Target, a bacterial ribosomal subunit interface protein: MIININAKGVDLTEALKKYVTEKVESLQKFYENIQQADIEIGKRSEHHNKGKIFYTKVNLFVPSTTVRMEKDAEDLYKSIDKAKDHLKVELEKMKEKQRQTDREEIRDNKEYCLEDEY

Starting antibody Fv: VH: EVQLVESGGGLVQPGGSLRLSCAASGFTFSFYDMNWVRQAPGKGLEWVGEIGPKLNSYTTHYAESVKGRFTISRDDSKNSLYLQMNSLKTEDTAVYYCARDKTGPPLGSDSDSENAPWGQGTTVTVSS VL: DIVMTQTPLSLSVTPGQPASISCKSSQSLGLSDDDIELNWVLQKPGQSPQRLIYELPLRFSGVPDRFSGSGSGTDFTLKISRVEAEDVGVYYCMQDNDIDTFGQGTKLEIK

Predicted structure:
Amino acid sequence: MIININAKGVDLTEALKKYVTEKVESLQKFYENIQQADIEIGKRSEHHNKGKIFYTKVNLFVPSTTVRMEKDAEDLYKSIDKAKDHLKVELEKMKEKQRQTDREEIRDNKEYCLEDEY
Amino acid sequence: EVQLVESGGGLVQPGGSLRLSCAASGFTFSFYDMNWVRQAPGKGLEWVGEIGPKLNSYTTHYAESVKGRFTISRDDSKNSLYLQMNSLKTEDTAVYYCARDKTGPPLGSDSDSENAPWGQGTTVTVSS
Amino acid sequence: DIVMTQTPLSLSVTPGQPASISCKSSQSLGLSDDDIELNWVLQKPGQSPQRLIYELPLRFSGVPDRFSGSGSGTDFTLKISRVEAEDVGVYYCMQDNDIDTFGQGTKLEIK
Repeated sequence: MIININAKGVDLTEALKKYVTEKVESLQKFYENIQQADIEIGKRSEHHNKGKIFYTKVNLFVPSTTVRMEKDAEDLYKSIDKAKDHLKVELEKMKEKQRQTDREEIRDNKEYCLEDEY
Repeated sequence: EVQLVESGGGLVQPGGSLRLSCAASGFTFSFYDMNWVRQAPGKGLEWVGEIGPKLNSYTTHYAESVKGRFTISRDDSKNSLYLQMNSLKTEDTAVYYCARDKTGPPLGSDSDSENAPWGQGTTVTVSS
Repeated sequence: DIVMTQTPLSLSVTPGQPASISCKSSQSLGLSDDDIELNWVLQKPGQSPQRLIYELPLRFSGVPDRFSGSGSGTDFTLKISRVEAEDVGVYYCMQDNDIDTFGQGTKLEIK
């Protein structure tokens, strides 16, 4: 997986870079063929609810689509965790939809093969 | 495993004071926001207040019903959360629970989805 | 304060049937549809509260997948796809965008 990280309004320290990279790489456990992750982490210049001024934005590129996620939190590390946890749920939903589609195709092929026999 | 144990409840007269404690174990206490939640007899849950970790300068927030009367503090070296209750009223009669926030720094896992149990609660009765 | 209003306040369900609990907030929760600070909590009879859903729609570890949360803006729903006897108790929605506030609770009983 190719990982690109951009920071806005915060310092991209080696610790922060490592943390973001490890969290986003862990998503490969839940979906095959995540090709690239474009990540923006930072601090907003706008007013936000209750000091949730830190954000993490992730674009995951898979063969069929791009999965987008943006989350705010009161702490930069919390916003990273939040984005990763919600991406996991989205990826699991996508995998389950793909498995249902595959089952439907197998069933249709089986019915077609039964017709050929007679 | 994660445990929270409340103590310090009892019977107290209106206008009195009481201090509740919550002993935490099985997690890195200093990383988490901590909450007090109460439940009056036969009633629903009511949030009392919260205290943030050292990283957030131990910032506190309170429900309007207790603001100015209750003070939340913590001692990270003792893994302990406290609720100082002053000027107690009969409507403060409840079971008091401590609860860990669902969000905190990672503890070596990929997510903060661990379902930390609430404590068993400690009963405060305010009556004449 | 954000007021949370639950409907119904009481619900009787035949085992194996679905259940649905509504929660309305007095103002919109979160900055966007993808960032909703809404939670669901269950208190079983004689027990301390336990958490089910956080940061809608996330489930806490160990919570069965028959529980699901949905909604946006001011309208939120907890669904139980197949109610089991162990699901009895009082369900609370709770928002934590600002100071935390709970709904008044919905009692779930088995018919």

The site combined a target helix (Lys78, Asp81, Lys82, Asp85, His86, Val89), a strand (Lys71, Asp72) and nearby loops (His48 to Lys52, Glu74, Asp75), so acidic and basic side chains lay close together. Below, binder residues are marked heavy or light, and unmarked residues are the target's. Numbering runs sequentially along each chain. All structures and binding outcomes here were computed, and none was measured.

At the start, light Asp35 and light Glu37 both formed salt bridges with Lys82, and the latter also paired with Lys52. Light Leu58 lay against the helix, while heavy Asp33 sat near the similarly charged Glu74. Each mutant was built on and compared with the best design so far, the incumbent.

## Mutant 1: light D35G+E37R

Light D35G+E37R, in CDR-L1, ranked lower than the starting design. Light Asp35 had rested on Lys71 and hydrogen-bonded to the Asp72 backbone, and both acids had paired with lysine. The mutant could not be placed reliably. Glycine removes a side chain and arginine brings positive charge toward Lys52 and Lys82, so either could have been responsible.

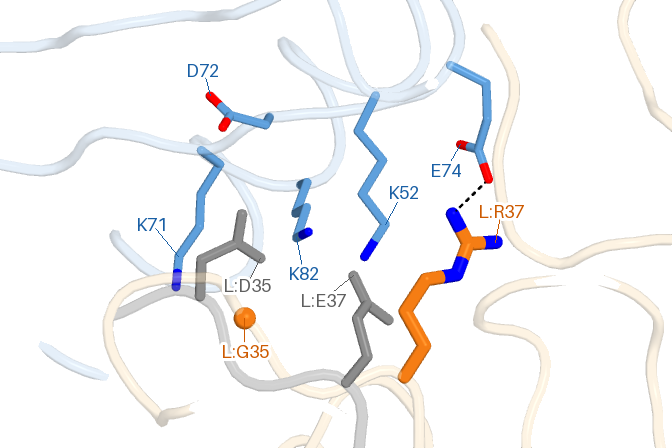
Light D35G+E37R with Lys52, Lys71, Asp72 and Lys82, showing old side chains in gray, new ones in orange and target residues in blue. Here and below, any dashes link polar atoms that lie close in one sampled model; some don't hold up in repeat predictions, and the text doesn't count them.

## Mutant 2: heavy S109Q + light L58Q

The modelled interaction got weaker with heavy S109Q + light L58Q. Heavy Ser109 in CDR-H3 had made no consistent contact, whereas light Leu58 in CDR-L2 had covered Asp85, His86 and Val89. A polar amide may suit that patch less well than leucine, although no dependable pose was available to check this.

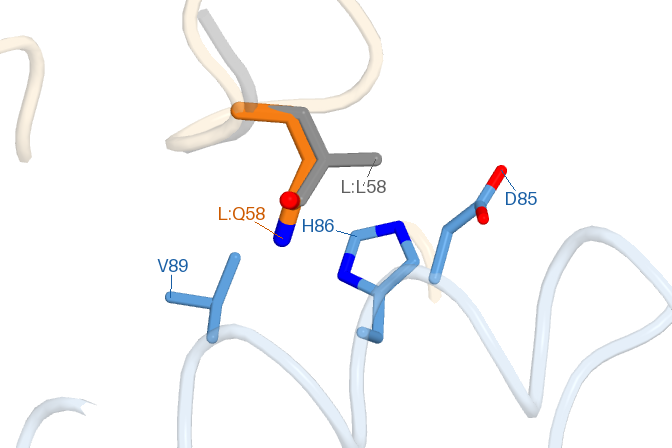
Light L58Q laid onto the earlier design's pose, beside Asp85, His86 and Val89.

## Mutant 3: heavy D33S + light N97Y

Heavy D33S + light N97Y ranked higher and became the incumbent. In CDR-H1, serine removed the negative charge near Glu74 and hydrogen-bonded to Lys78. In CDR-L3, light Asn97 had only grazed Asn49 and Lys50, but the tyrosine packed against His48, with a backbone hydrogen bond to it as well.

The pose shifted, letting heavy His61 bond to the Asn49 backbone while bringing heavy Asp101 near Glu74 and heavy Asp112 near Asp85. The gains apparently outweighed these new like-charge pairs, but neither substitution could be credited alone.

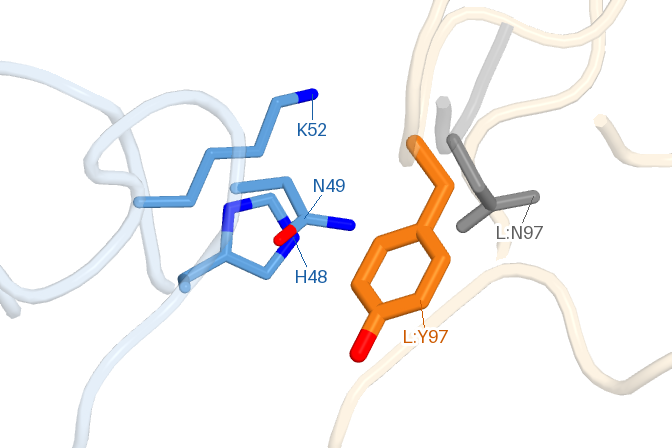
Light N97Y with His48, Asn49 and Lys52.

## Mutant 4: heavy P105V + light I99E

Combining heavy P105V + light I99E lowered the ranking. The backbone hydrogen bond at heavy position 105 in CDR-H3 moved from Tyr19 to Lys23, and light position 99 in CDR-L3 lost its faint contact with Lys50 despite the complementary charge. The binder shifted, gaining packing along Asp75 to Tyr77 but losing the heavy Glu50 salt bridge to Lys50 and the heavy His61 contacts with Asn49 and Lys50. That seems to have been a poor exchange.

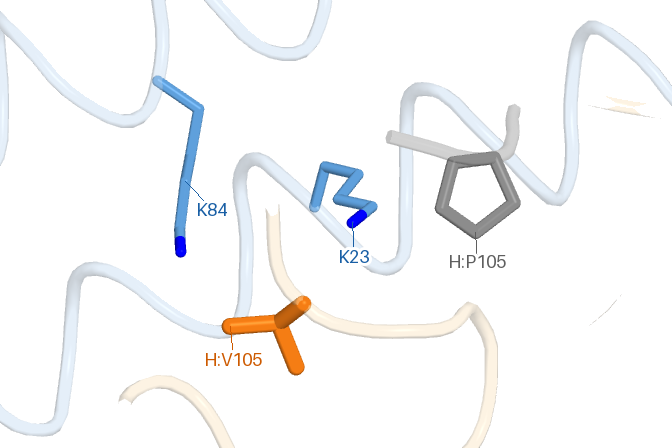
Heavy P105V near Lys23 and Lys84, with the old binder laid onto the new pose.

## Mutant 5: heavy G104N + light D35F

Heavy G104N + light D35F weakened the modelled interaction. In CDR-H3, heavy Asn104 replaced a backbone hydrogen bond to Asp81 with packing there and a hydrogen bond to Asp85. Light Phe35 settled against His86, giving up the aspartate's links to Lys71, Asp72 and Lys82. The pose moved, and heavy His61 again left its target loop. The new packing probably could not replace the lost polar network.

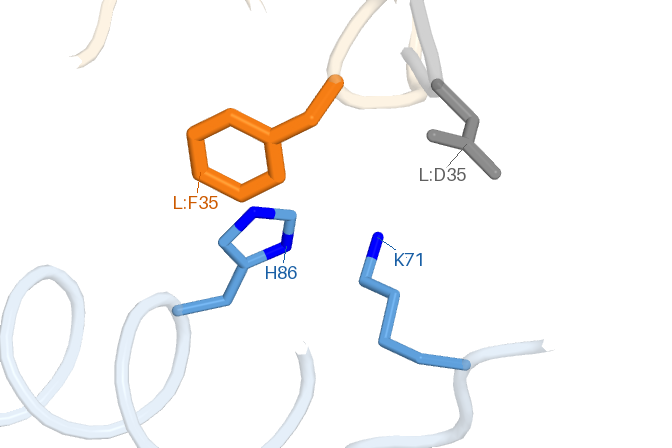
Light D35F near Lys71 and His86, with the old binder laid onto the new pose.

## Mutant 6: heavy P53Y + light E37D

With heavy P53Y + light E37D, the modelled interaction got stronger, and both substitutions were kept. Heavy Pro53 in CDR-H2 had lacked a stable partner, while the tyrosine hydrogen-bonded to Asp75 and lay against Asp75 and Lys78. Light Asp37 retained the salt bridges to Lys52 and Lys82 on a shorter side chain. The tyrosine's ring and hydroxyl offered the more visible explanation, though the shorter acid may also have helped.

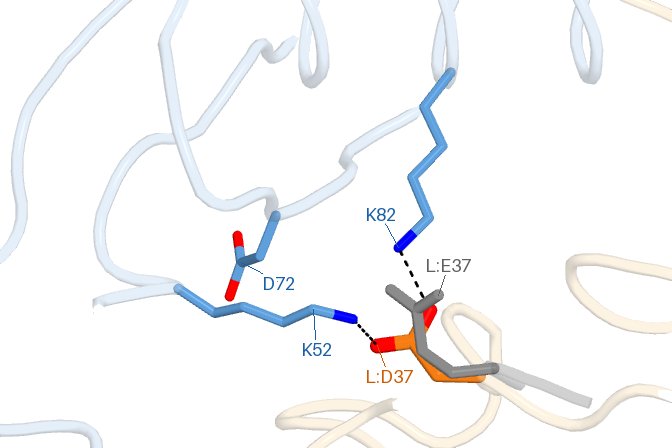
Light E37D with Lys52, Asp72 and Lys82.

## Mutant 7: heavy E50R + light L31G

Heavy E50R + light L31G ranked far lower. Heavy Glu50 in CDR-H2 had paired with Lys50 despite sitting near Glu74, and arginine engaged neither. Glycine at light position 31 in CDR-L1 gave up packing against Arg44 and only brushed Asn49. Heavy His61 also came off Lys50, and heavy Tyr53 off Lys78. Reversing a charge beside Lys50 was a likely cost, perhaps compounded by the lost packing.

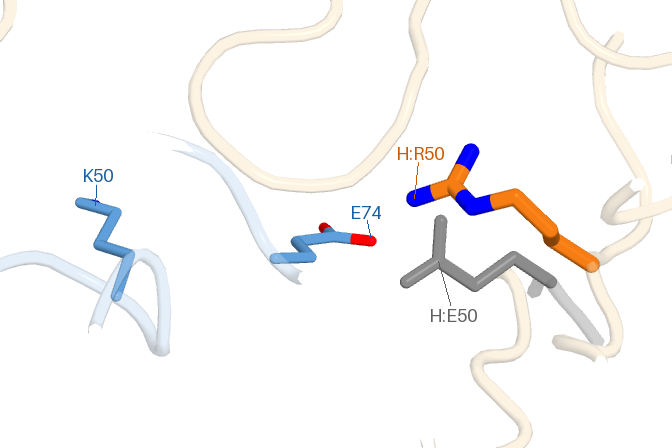
Heavy E50R with Lys50 and Glu74.

## Mutant 8: heavy Y53D + light L58I

The modelled interaction became much weaker with heavy Y53D + light L58I. No trustworthy pose emerged, so only the old contacts offered clues. Aspartate removed the ring that had lain against Asp75 and Lys78 and would put an acid beside Asp75. Isoleucine was chemically the milder change, but its different branching might have fitted poorly against His86 and Val89.

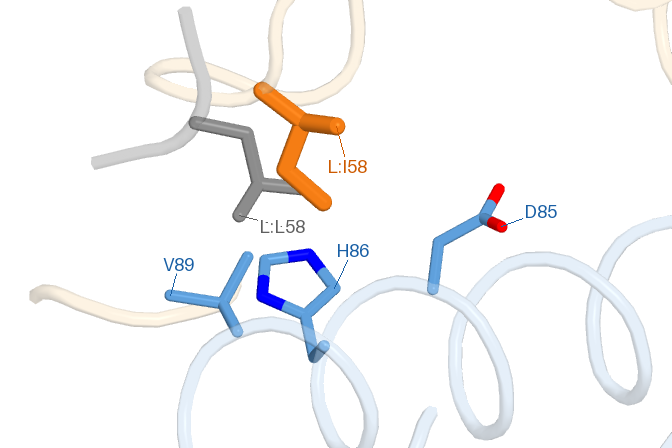
Light L58I with Asp85, His86 and Val89.

## Mutant 9: light L56F+D96N

Light L56F+D96N left the ranking about level, so the incumbent stayed. Light Phe56 in CDR-L2 skimmed His86 just as leucine had. Light Asn96 in CDR-L3 kept the backbone hydrogen bond to Lys52, which presumably needed no side-chain charge. Elsewhere, heavy Lys102 gained a salt bridge to Asp85 while light Asp35 lost one to Lys71.

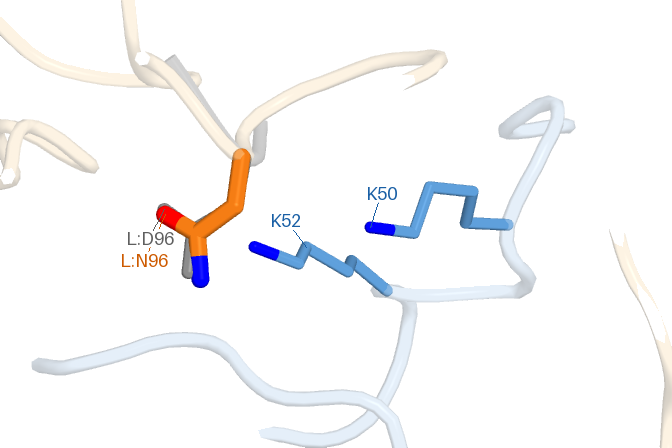
Light D96N with Lys50 and Lys52.

## Mutant 10: heavy G108T+S109Y

Heavy G108T+S109Y made little difference to the modelled interaction and was not kept. Both CDR-H3 residues stayed at the fringe, with threonine just reaching Lys84 and tyrosine grazing Lys23 and Lys84. The added bulk apparently found little to hold. Light Asp35 again lost its Lys71 salt bridge without an evident cost.

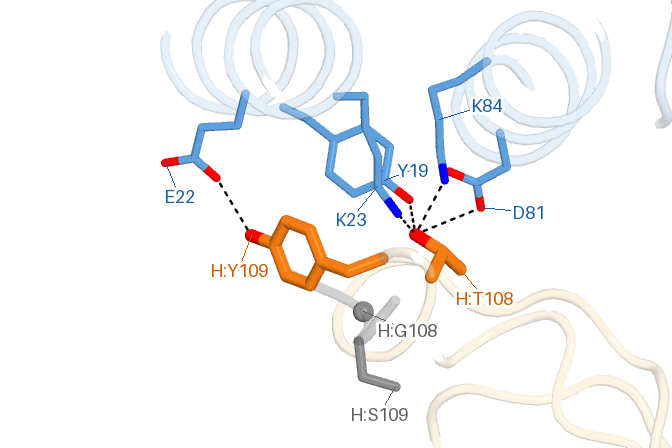
Heavy G108T+S109Y with Tyr19, Glu22, Lys23, Asp81 and Lys84.

## Mutant 11: heavy D112Y + light E55Q

Heavy D112Y + light E55Q ranked below the incumbent. Heavy Asp112 in CDR-H3 had paired with Lys23 while lying near Asp81 and Asp85, and tyrosine made no lasting contact in its place. Light Gln55 in CDR-L2 kept its Lys82 and His86 contacts and shed a negative charge near Asp85. Relieving repulsion was evidently not enough, possibly because a salt bridge was given up with nothing to replace it.

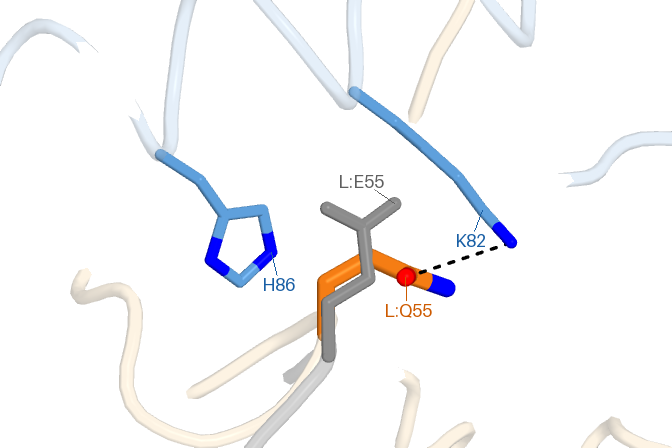
Light E55Q with Lys82 and His86.

## Mutant 12: heavy Y53S + light D35P

The ranking fell sharply with heavy Y53S + light D35P. The complex could not be modelled with confidence, but both positions had been well engaged. Serine is probably too small to cover Asp75 and Lys78 as tyrosine did. Proline cannot form the aspartate's salt bridges to Lys71 and Lys82, and it may also have distorted CDR-L1.

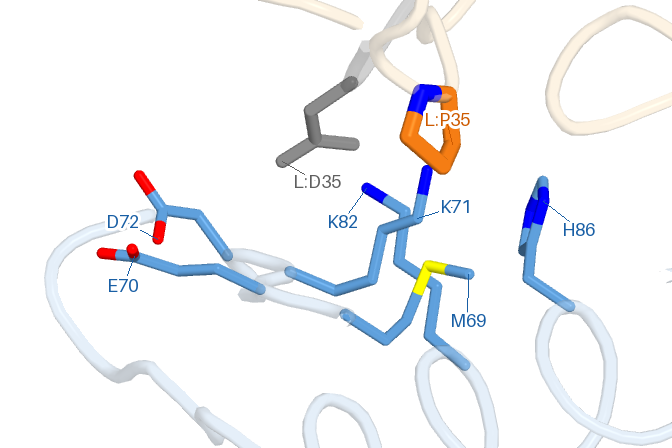
Light D35P laid onto the earlier design's pose, with Lys71, Asp72, Lys82 and His86.

## Mutant 13: heavy Y53R+D101Y

Heavy Y53R+D101Y made the modelled interaction far weaker. Heavy Arg53 formed a salt bridge with Asp75 but lost the tyrosine's packing. In CDR-H3, heavy Asp101 had paired with Lys78, whereas its replacement made only glancing contact with Lys50 and Lys78. Both substitutions thus took a partner from Lys78, which plausibly cost more than the new charge pair supplied.

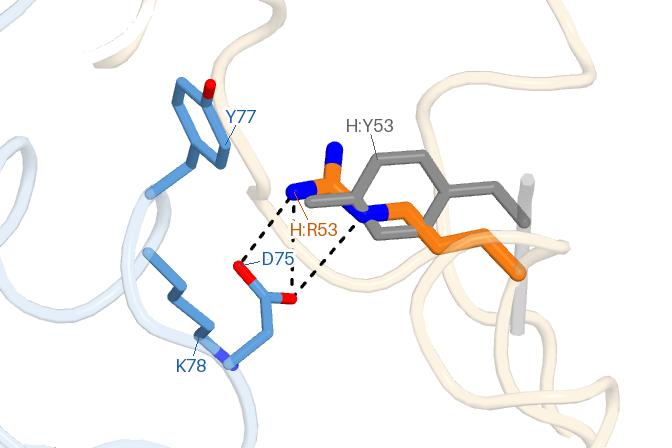
Heavy Y53R with Asp75, Tyr77 and Lys78.

## Mutant 14: heavy S33W+N56R

Heavy S33W+N56R roughly tied with the incumbent and was not carried forward. Tryptophan traded serine's hydrogen bond to Lys78 for one to Asp75, and packed against Glu74 and Lys78. In CDR-H2, where asparagine had hardly reached the target, arginine lay against Phe54 and Asp75 and bonded to the Glu74 backbone. Heavy Tyr53 lost its Lys78 packing, but the contacts did not fully explain the lack of gain.

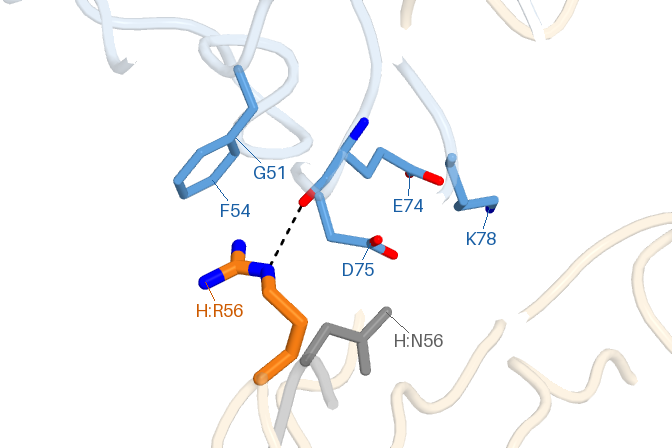
Heavy N56R with Phe54, Glu74, Asp75 and Lys78.

## Mutant 15: heavy G52M+D112R

Heavy G52M+D112R ranked higher and replaced the incumbent. Methionine in CDR-H2 rested on Glu74, where glycine had made no regular contact. Heavy Arg112 gave up the Lys23 salt bridge but formed one with Asp85, bonded to the Asp81 backbone and lay along Asp81, Lys82 and Asp85. Heavy Asn56 also gained a bond to the Glu74 backbone. A long positive side chain likely suited this acidic stretch of helix, although its effect was not separated from the methionine's.

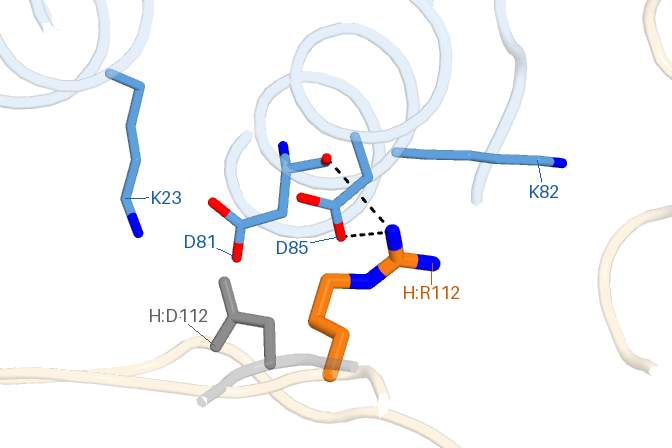
Heavy D112R with Lys23, Asp81, Lys82 and Asp85.

## The resulting design

Mutant 15 was the overall best and ranked far above the start, with a confidently predicted interface. It carried heavy D33S+G52M+P53Y+D112R and light E37D+N97Y.

Its sequence: VH: EVQLVESGGGLVQPGGSLRLSCAASGFTFSFYSMNWVRQAPGKGLEWVGEIMYKLNSYTTHYAESVKGRFTISRDDSKNSLYLQMNSLKTEDTAVYYCARDKTGPPLGSDSRSENAPWGQGTTVTVSS VL: DIVMTQTPLSLSVTPGQPASISCKSSQSLGLSDDDIDLNWVLQKPGQSPQRLIYELPLRFSGVPDRFSGSGSGTDFTLKISRVEAEDVGVYYCMQDYDIDTFGQGTKLEIK

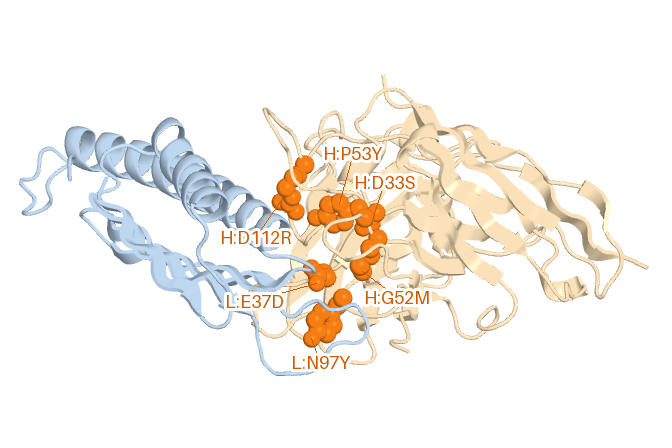
The whole final complex, with the target pale blue, the binder pale orange and side chains that differ from the start as orange spheres.

## What the predictions favored

Because substitutions came in pairs, these preferences are inferences. The predictions favored acids facing the target's lysines: light Asp35 at Lys71 and Lys82, light Asp37 at Lys52 and Lys82, and heavy Glu50 at Lys50. Near the target's acids they favored a neutral residue at heavy 33, methionine at heavy 52 and arginine at heavy 112. For packing, they favored heavy Tyr53 on Lys78 with a hydrogen bond to Asp75, light Tyr97 on His48, and light Leu58 on His86 and Val89.

They disfavored replacing those lysine-facing acids with arginine or uncharged residues, and every mutant that replaced heavy Tyr53 or light Leu58 ranked lower. Extra bulk at the fringe brought no predicted gain.